The target is a tautomerase cis-CaaD-like domain-containing protein from the leotiomyceta fungi, possibly just one domain of it.

Target sequence: MPLWVFTHTQNTFSPSEKSELAQLLTNLYVKVLIPAFFVNVQFIELGPSDIYVGGEGRSSSSKYTSISIYHPARGFDSDASKKRFLDKVDSILTPRFQEKGMDWEYFIQETPRDLWRISGVAPPAAGSEREKEWFRLNKPTPERESL

The binder is an antibody Fv, numbered sequentially along each chain.

Starting design: VH: DVQLQESGPSLVKPSQTLSLTCSVTGDSITSDLWSWIRKFPGNRLEYMGFVNESGQTNYNPSLKSRISITRDTSKNQYYLDLNSVTTEDTATYYCANRGGSYWGQGTLVTVSA VL: DIVLTQSPATLSVTPGNSVSLSCRASQSIYINLHWYQQKSHESPRLLIKYEDFRESGIPSRFSGSGSGTDFTLSINSVETEDFGMYFCQQVYGLNYTFGGGTKLEIK

Backbone model:
């Protein structure tokens, strides 16, 4: 986690486009030393009877993408830091979605660190030696024994 | 795997329409965005425009009054039409996917009386 | 429209030495920059996409860096097959403009 869930109309993304988006979004976090495996990107395709915007159905001929983004344990400390992150996200999404002629929306929900587990393990504190180990290994490690 | 090939005349007279075809094999034309790019004498590249998976287009503003990009999904081809050409339109024309991984060989088109 | 200015126009190098090629954008394009190589009588070849992602099959001596408005293509230990033209392309605005190119030639 971060978790990015793209719910979208049929035939909106090819497999190669999904892979490229997942790589770019993962790199957005890796560049600030967040372990790559924390980043979870999912694509859910919806049929024309299953997606509505403003009460009107959307389909492969009227493409739409809704993105739910969840950030556990990492908040923003100012309006400026929020804007900087949103500008980076927009720089990835906007060119891609505009060239497809698609409408889209996203939101970011912050979630508590204390309610977060990875494969049964409490994730280490941000910037800790254990987080650096997880970054290097790109996988979780078992919890160490208590003192 | 994915291959692109340009075809069309190598010589066009001034004031006529330059028309080129890009034939795509190894992928469906409806599963990517497809571009036209040209290289002038002197090694300058100019992006001309694209057609997306829905058939919508976007054109270089300097060409917008003269350019048309279309496609025929049954033939798996897309096309360039450039109207009212002058000698300044002499260039090597390339078709490519928008991502830049696949390019045709390029075709030299000379505009001369 | 977004203008890309490449420098130098020509760069002479002895094989084995390293070089850096510059691309400057007229506005921030964040990471939305590609690098291409074009040798004589060949089509452009994608080297680097989105600032620093190396295309599959491209030797590790090629790397990209920068962000925003200032971008660099680095070639460590230039080989004889590396001589030719290098172009940057922005993919942020829908008119996907190219830079004017840098010619890499043998010293």

The target site is largely helical and rich in charge, spanning E17 to K31 and D87 to K100, with loop residues K63 and G101. All structures and changes in binding here are predicted, not measured. Each variant is built on and compared with the incumbent, the best design so far.

## Variant 1

What does light-chain Y30I/N32F/L94E do?

Result: Predicted affinity falls sharply, and no reliable pose emerges. Originally, light-chain Y30 rests against target D87 and S91, N32 hydrogen-bonds to the S91 backbone, and L94 lies against target E99. Phenylalanine cannot make that bond, and glutamate may repel E99.

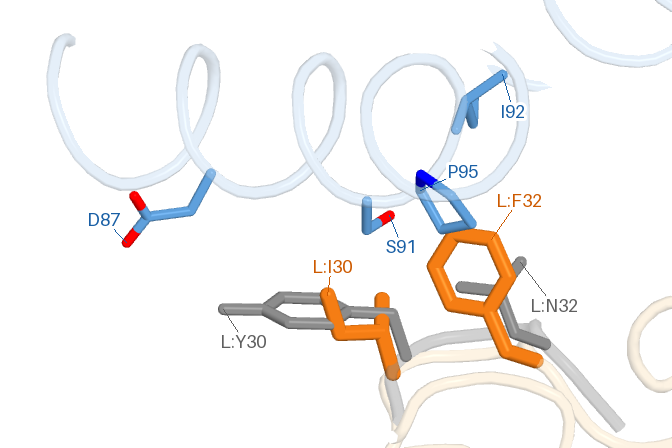
Light-chain Y30I/N32F overlaid on the earlier pose near target D87, S91, I92 and P95, with old side chains gray, new ones orange and target residues blue. Dashes in these pictures mark polar contacts in a single prediction; the text follows the consensus of the predictions, so the two can differ.

## Variant 2

How does heavy-chain L33I/R98G fare?

Result: It is strongly disfavored by the calculation and cannot be placed with confidence. Both original residues touch target E99, and CDR-H3 R98 forms a salt bridge with it. Losing that charge pair is a plausible cause.

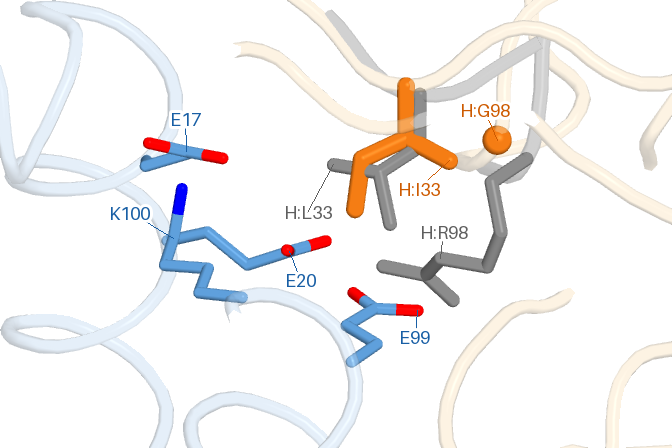
Heavy-chain L33I/R98G near target E17, E20, E99 and K100.

## Variant 3

What follows from light-chain I31D/D52V?

Result: The pair is expected to enhance affinity and becomes the incumbent. In CDR-L1, aspartate replaces a scarcely engaged isoleucine and forms a salt bridge with target K31. CDR-L2 position 52 gives up its own bridge to K31, which may be better reached from position 31.

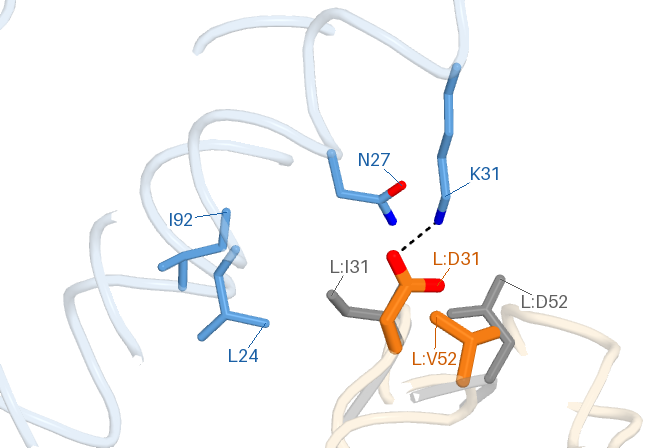
Light-chain I31D/D52V near target L24, N27, K31 and I92.

## Variant 4

How does light-chain Y30L/D31S compare?

Result: Much weaker binding is predicted, with no dependable pose. The mutations remove both the ring lying on target D87 and S91 and the charge paired with target K31. Either could matter.

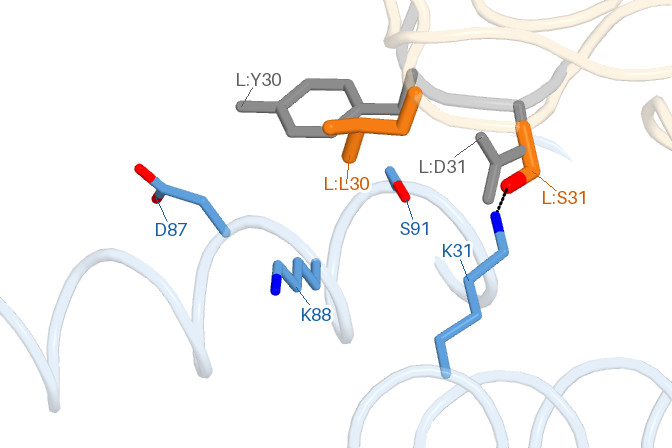
Light-chain Y30L/D31S near target K31, D87, K88 and S91.

## Variant 5

What about heavy-chain S54D with light-chain L94V?

Result: Predicted affinity drops steeply, and the pose is uncertain. Heavy-chain S54 only grazes the target, whereas light-chain L94 in CDR-L3 packs against target Q98 and E99. Valine may be too short to do so.

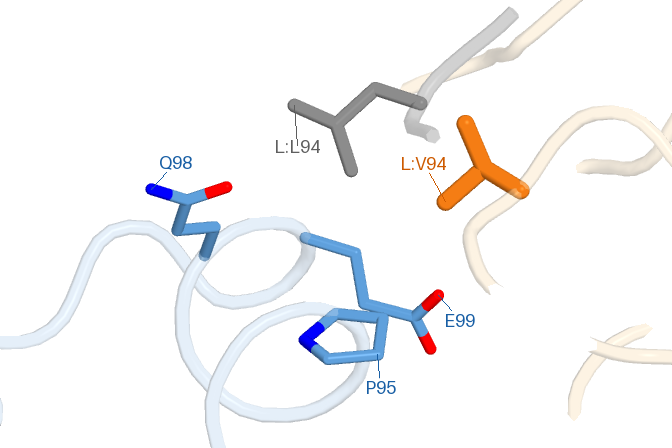
Light-chain L94V near target P95, Q98 and E99.

## Variant 6

What does heavy-chain S31N with light-chain Y30E do?

Result: It is expected to reduce affinity greatly. Heavy-chain position 31 stays out of contact. Light-chain E30 gains a salt bridge to target K88 but loses the packing on D87, suggesting that a charge pair cannot replace the ring.

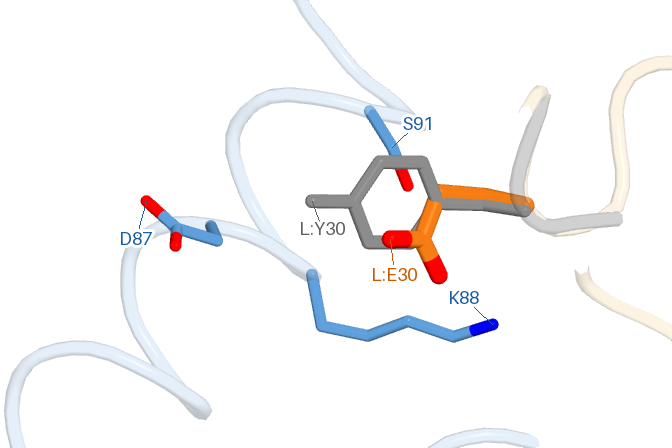
Light-chain Y30E near target D87, K88 and S91.

## Variant 7

How does heavy-chain I29V/W34R with light-chain Y96K fare?

Result: Predicted affinity rises, and this becomes the incumbent. Light-chain K96 in CDR-L3 turns a hydrogen bond to target E99 into a salt bridge, and heavy-chain R98 gains a bridge to target E17. The stronger charge pairing is a likely explanation, though the heavy-chain mutations, which make no steady contact, may act indirectly.

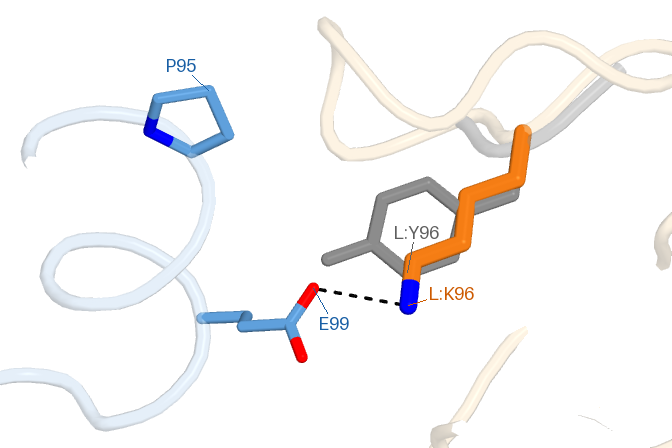
Light-chain Y96K near target P95 and E99.

## Variant 8

What follows from heavy-chain S54D/G99L?

Result: Predicted affinity is essentially unchanged, so the incumbent stays. Heavy-chain D54 gains a salt bridge to target K63, and L99 brushes target E20. Light-chain K49 loses its bridge to E20, perhaps cancelling the gain.

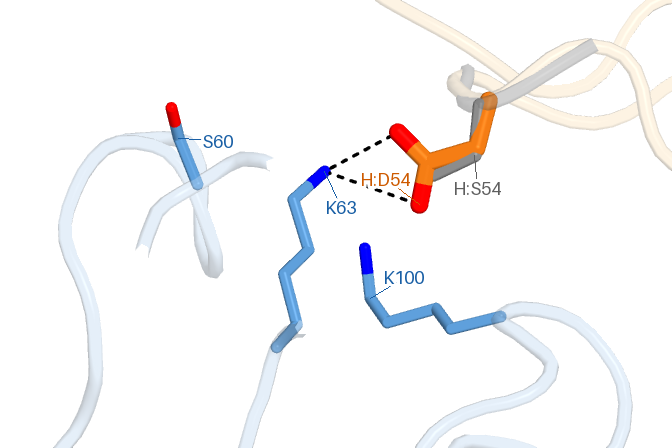
Heavy-chain S54D near target S60, K63 and K100.

## Variant 9

And heavy-chain S54D/G99L with light-chain G93I?

Result: The calculation again shows no clear preference. The same salt bridges are traded, and light-chain position 93 has no lasting target contact as either glycine or isoleucine.

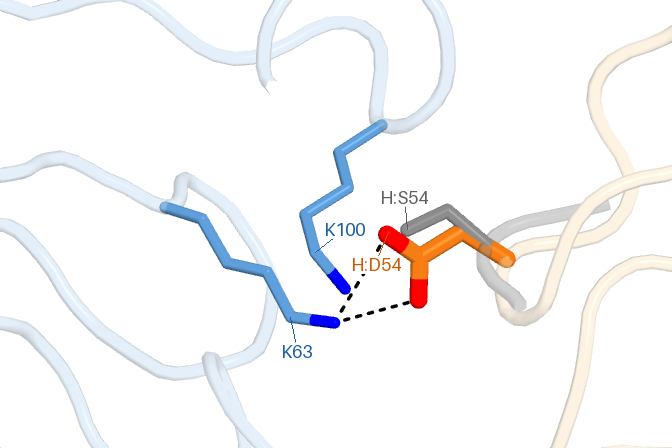
Heavy-chain S54D near target K63 and K100.

## Variant 10

What does light-chain D31V/N32Y do?

Result: The variant is predicted to bind far more weakly. Valine forfeits the bridge to target K31. Tyrosine trades the backbone hydrogen bond at target S91 for one at I92 and packs on I92 and P95. Light-chain Y30 and F53 both lose contacts, so the added bulk may displace its neighbors.

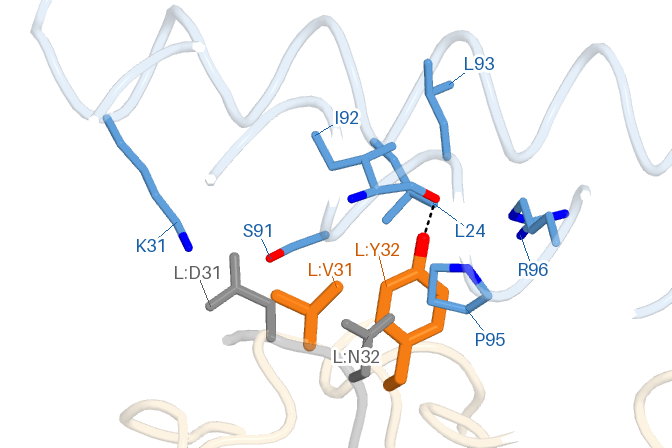
Light-chain D31V/N32Y near target K31, S91, I92 and P95.

## Variant 11

How does heavy-chain N52Q with light-chain F53N compare?

Result: Predicted affinity falls a long way. Heavy-chain Q52 keeps the hydrogen bond to the target E99 backbone and adds packing. Light-chain F53 in CDR-L2 had covered target Q23, L24 and N27, while asparagine only skims N27. That lost nonpolar cover is the likelier cause.

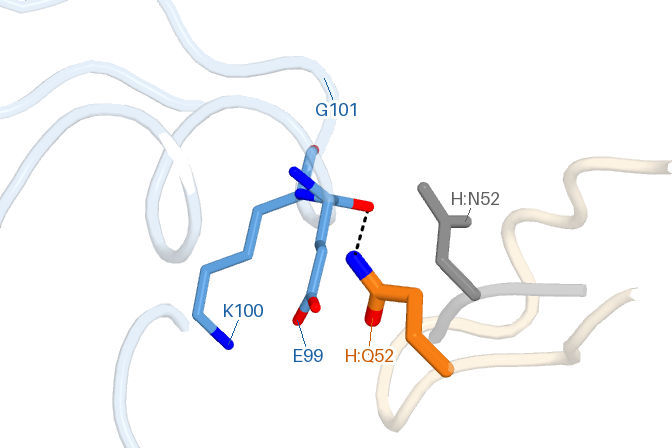
Heavy-chain N52Q near target E99, K100 and G101.

## Variant 12

What about heavy-chain S54D/G99L with light-chain E51A?

Result: Predicted binding stays about level. The bridge to target K63 again comes with loss of the one to E20. Light-chain E51 only grazes target K31 in the incumbent, so alanine appears to sacrifice little.

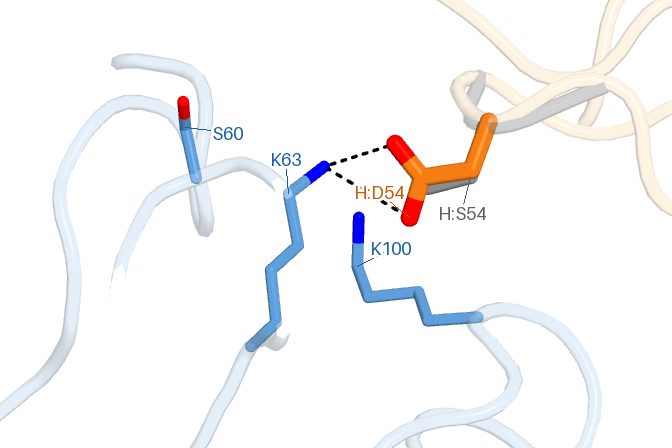
Heavy-chain S54D near target S60, K63 and K100.

## Variant 13

What follows from heavy-chain R98Q with light-chain Y92H?

Result: This pair is expected to reduce affinity. Glutamine hydrogen-bonds to target E99 but lacks arginine's bridges to E17 and E99. Histidine loses most of tyrosine's packing on target S91 and P95. Both losses may contribute.

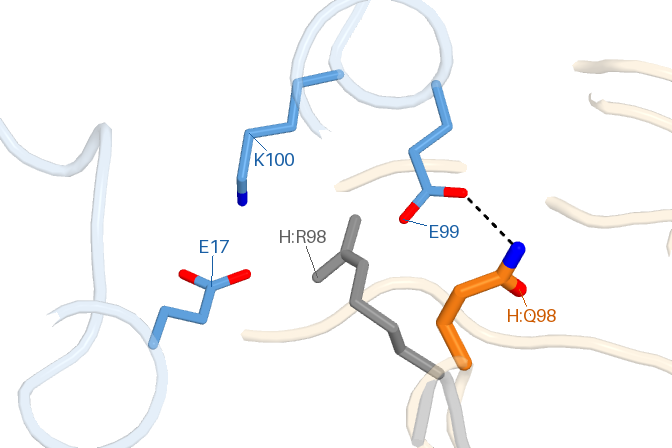
Heavy-chain R98Q near target E17, E99 and K100.

## Variant 14

How does heavy-chain L33A with light-chain Y30F fare?

Result: The calculation rates it about equal to the incumbent, which stays. Light-chain F30 retains packing on target D87 and S91 and adds K88, suggesting that the ring matters more than the hydroxyl. Heavy-chain A33 no longer touches target E99, with no evident net cost.

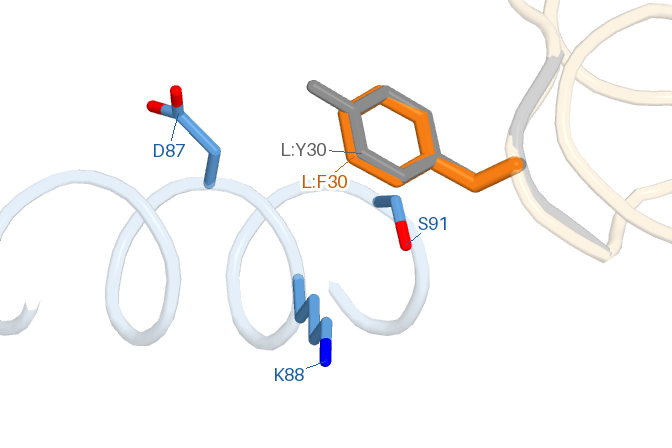
Light-chain Y30F near target D87, K88 and S91.

## Variant 15

What does light-chain D31L/Y50R do?

Result: Weaker binding is predicted. Leucine cannot pair with target K31. In CDR-L2, Y50 had packed on target E20, L24 and R96 and hydrogen-bonded to R96. Arginine keeps only the R96 packing and probably suffers from the like charge.

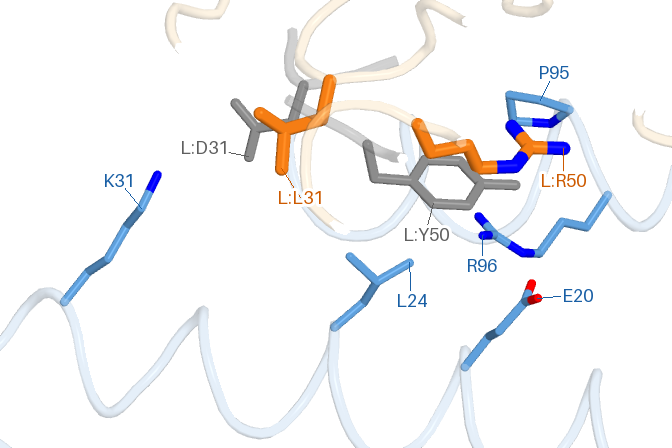
Light-chain D31L/Y50R near target E20, L24, K31 and R96.

## Variant 16

How does light-chain Y30T/V52T compare?

Result: It is heavily disfavored by the calculation. Light-chain T30 reaches target S91 but not D87, and T52 loses a marginal contact with target N27. The bridge from light-chain D31 to target K31 also disappears, hinting that the ring helps position CDR-L1.

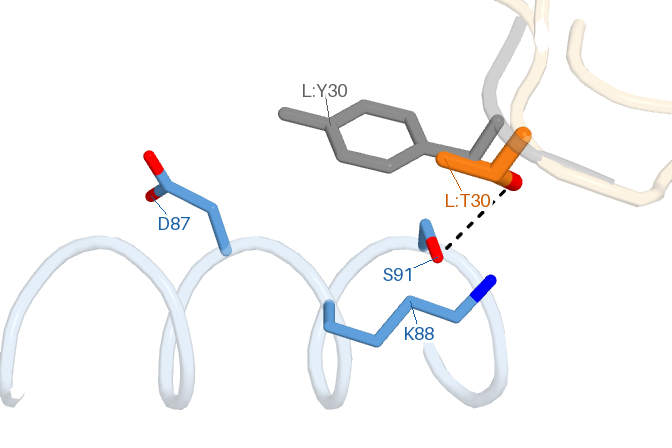
Light-chain Y30T near target D87, K88 and S91.

## Variant 17

What follows from heavy-chain Q56A with light-chain Y30N/N32Y?

Result: A large fall in affinity is predicted. Heavy-chain Q56 had little contact to lose. Light-chain N30 swaps ring packing for hydrogen bonds to target K88 and S91, and Y32 again bonds to the target I92 backbone instead of S91. These new contacts apparently cannot replace the original fit.

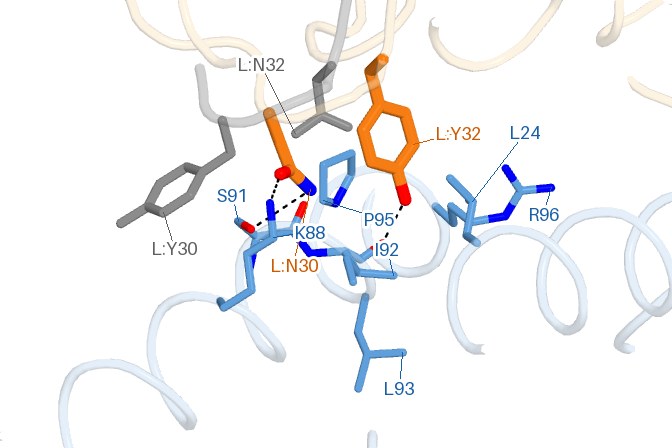
Light-chain Y30N/N32Y near target K88, S91, I92 and P95.

## What the target wants

The best design is variant 7, carrying heavy-chain I29V/W34R and light-chain I31D/D52V/Y96K. It is predicted to bind far more tightly than the start, with a confidently modelled interface.

Final design: VH: DVQLQESGPSLVKPSQTLSLTCSVTGDSVTSDLRSWIRKFPGNRLEYMGFVNESGQTNYNPSLKSRISITRDTSKNQYYLDLNSVTTEDTATYYCANRGGSYWGQGTLVTVSA VL: DIVLTQSPATLSVTPGNSVSLSCRASQSIYDNLHWYQQKSHESPRLLIKYEVFRESGIPSRFSGSGSGTDFTLSINSVETEDFGMYFCQQVYGLNKTFGGGTKLEIK

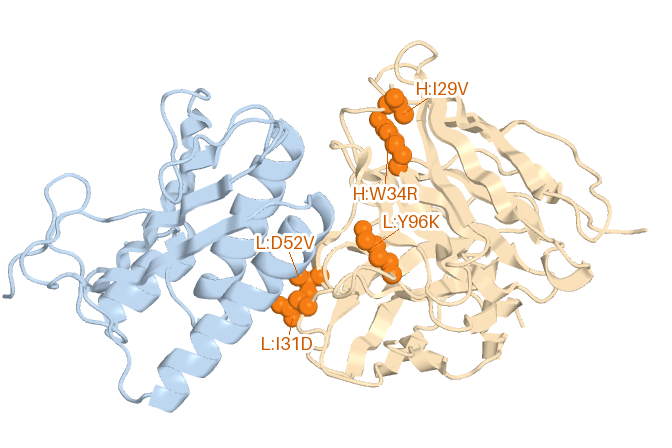
The final complex, with the target pale blue, the binder pale orange and side chains that differ from the start as orange spheres.

Since mutations come in groups, individual preferences are inferred. The predictions favor positive charge around target E99, from heavy-chain R98 and light-chain K96, and an acid at light-chain 31 facing target K31. They favor aromatic rings against the helices: tyrosine or phenylalanine at light-chain 30, along with light-chain Y50, F53 and Y92. Light-chain N32 is best kept for its backbone hydrogen bond, and L94 for its packing.

Heavy-chain 33 and 54 and light-chain 51 and 93 appear to allow some change. The predictions argue against trading rings for aliphatic or polar side chains, adding bulk at light-chain 32, neutralizing the central salt bridges, or placing like charges beside target R96 or E99.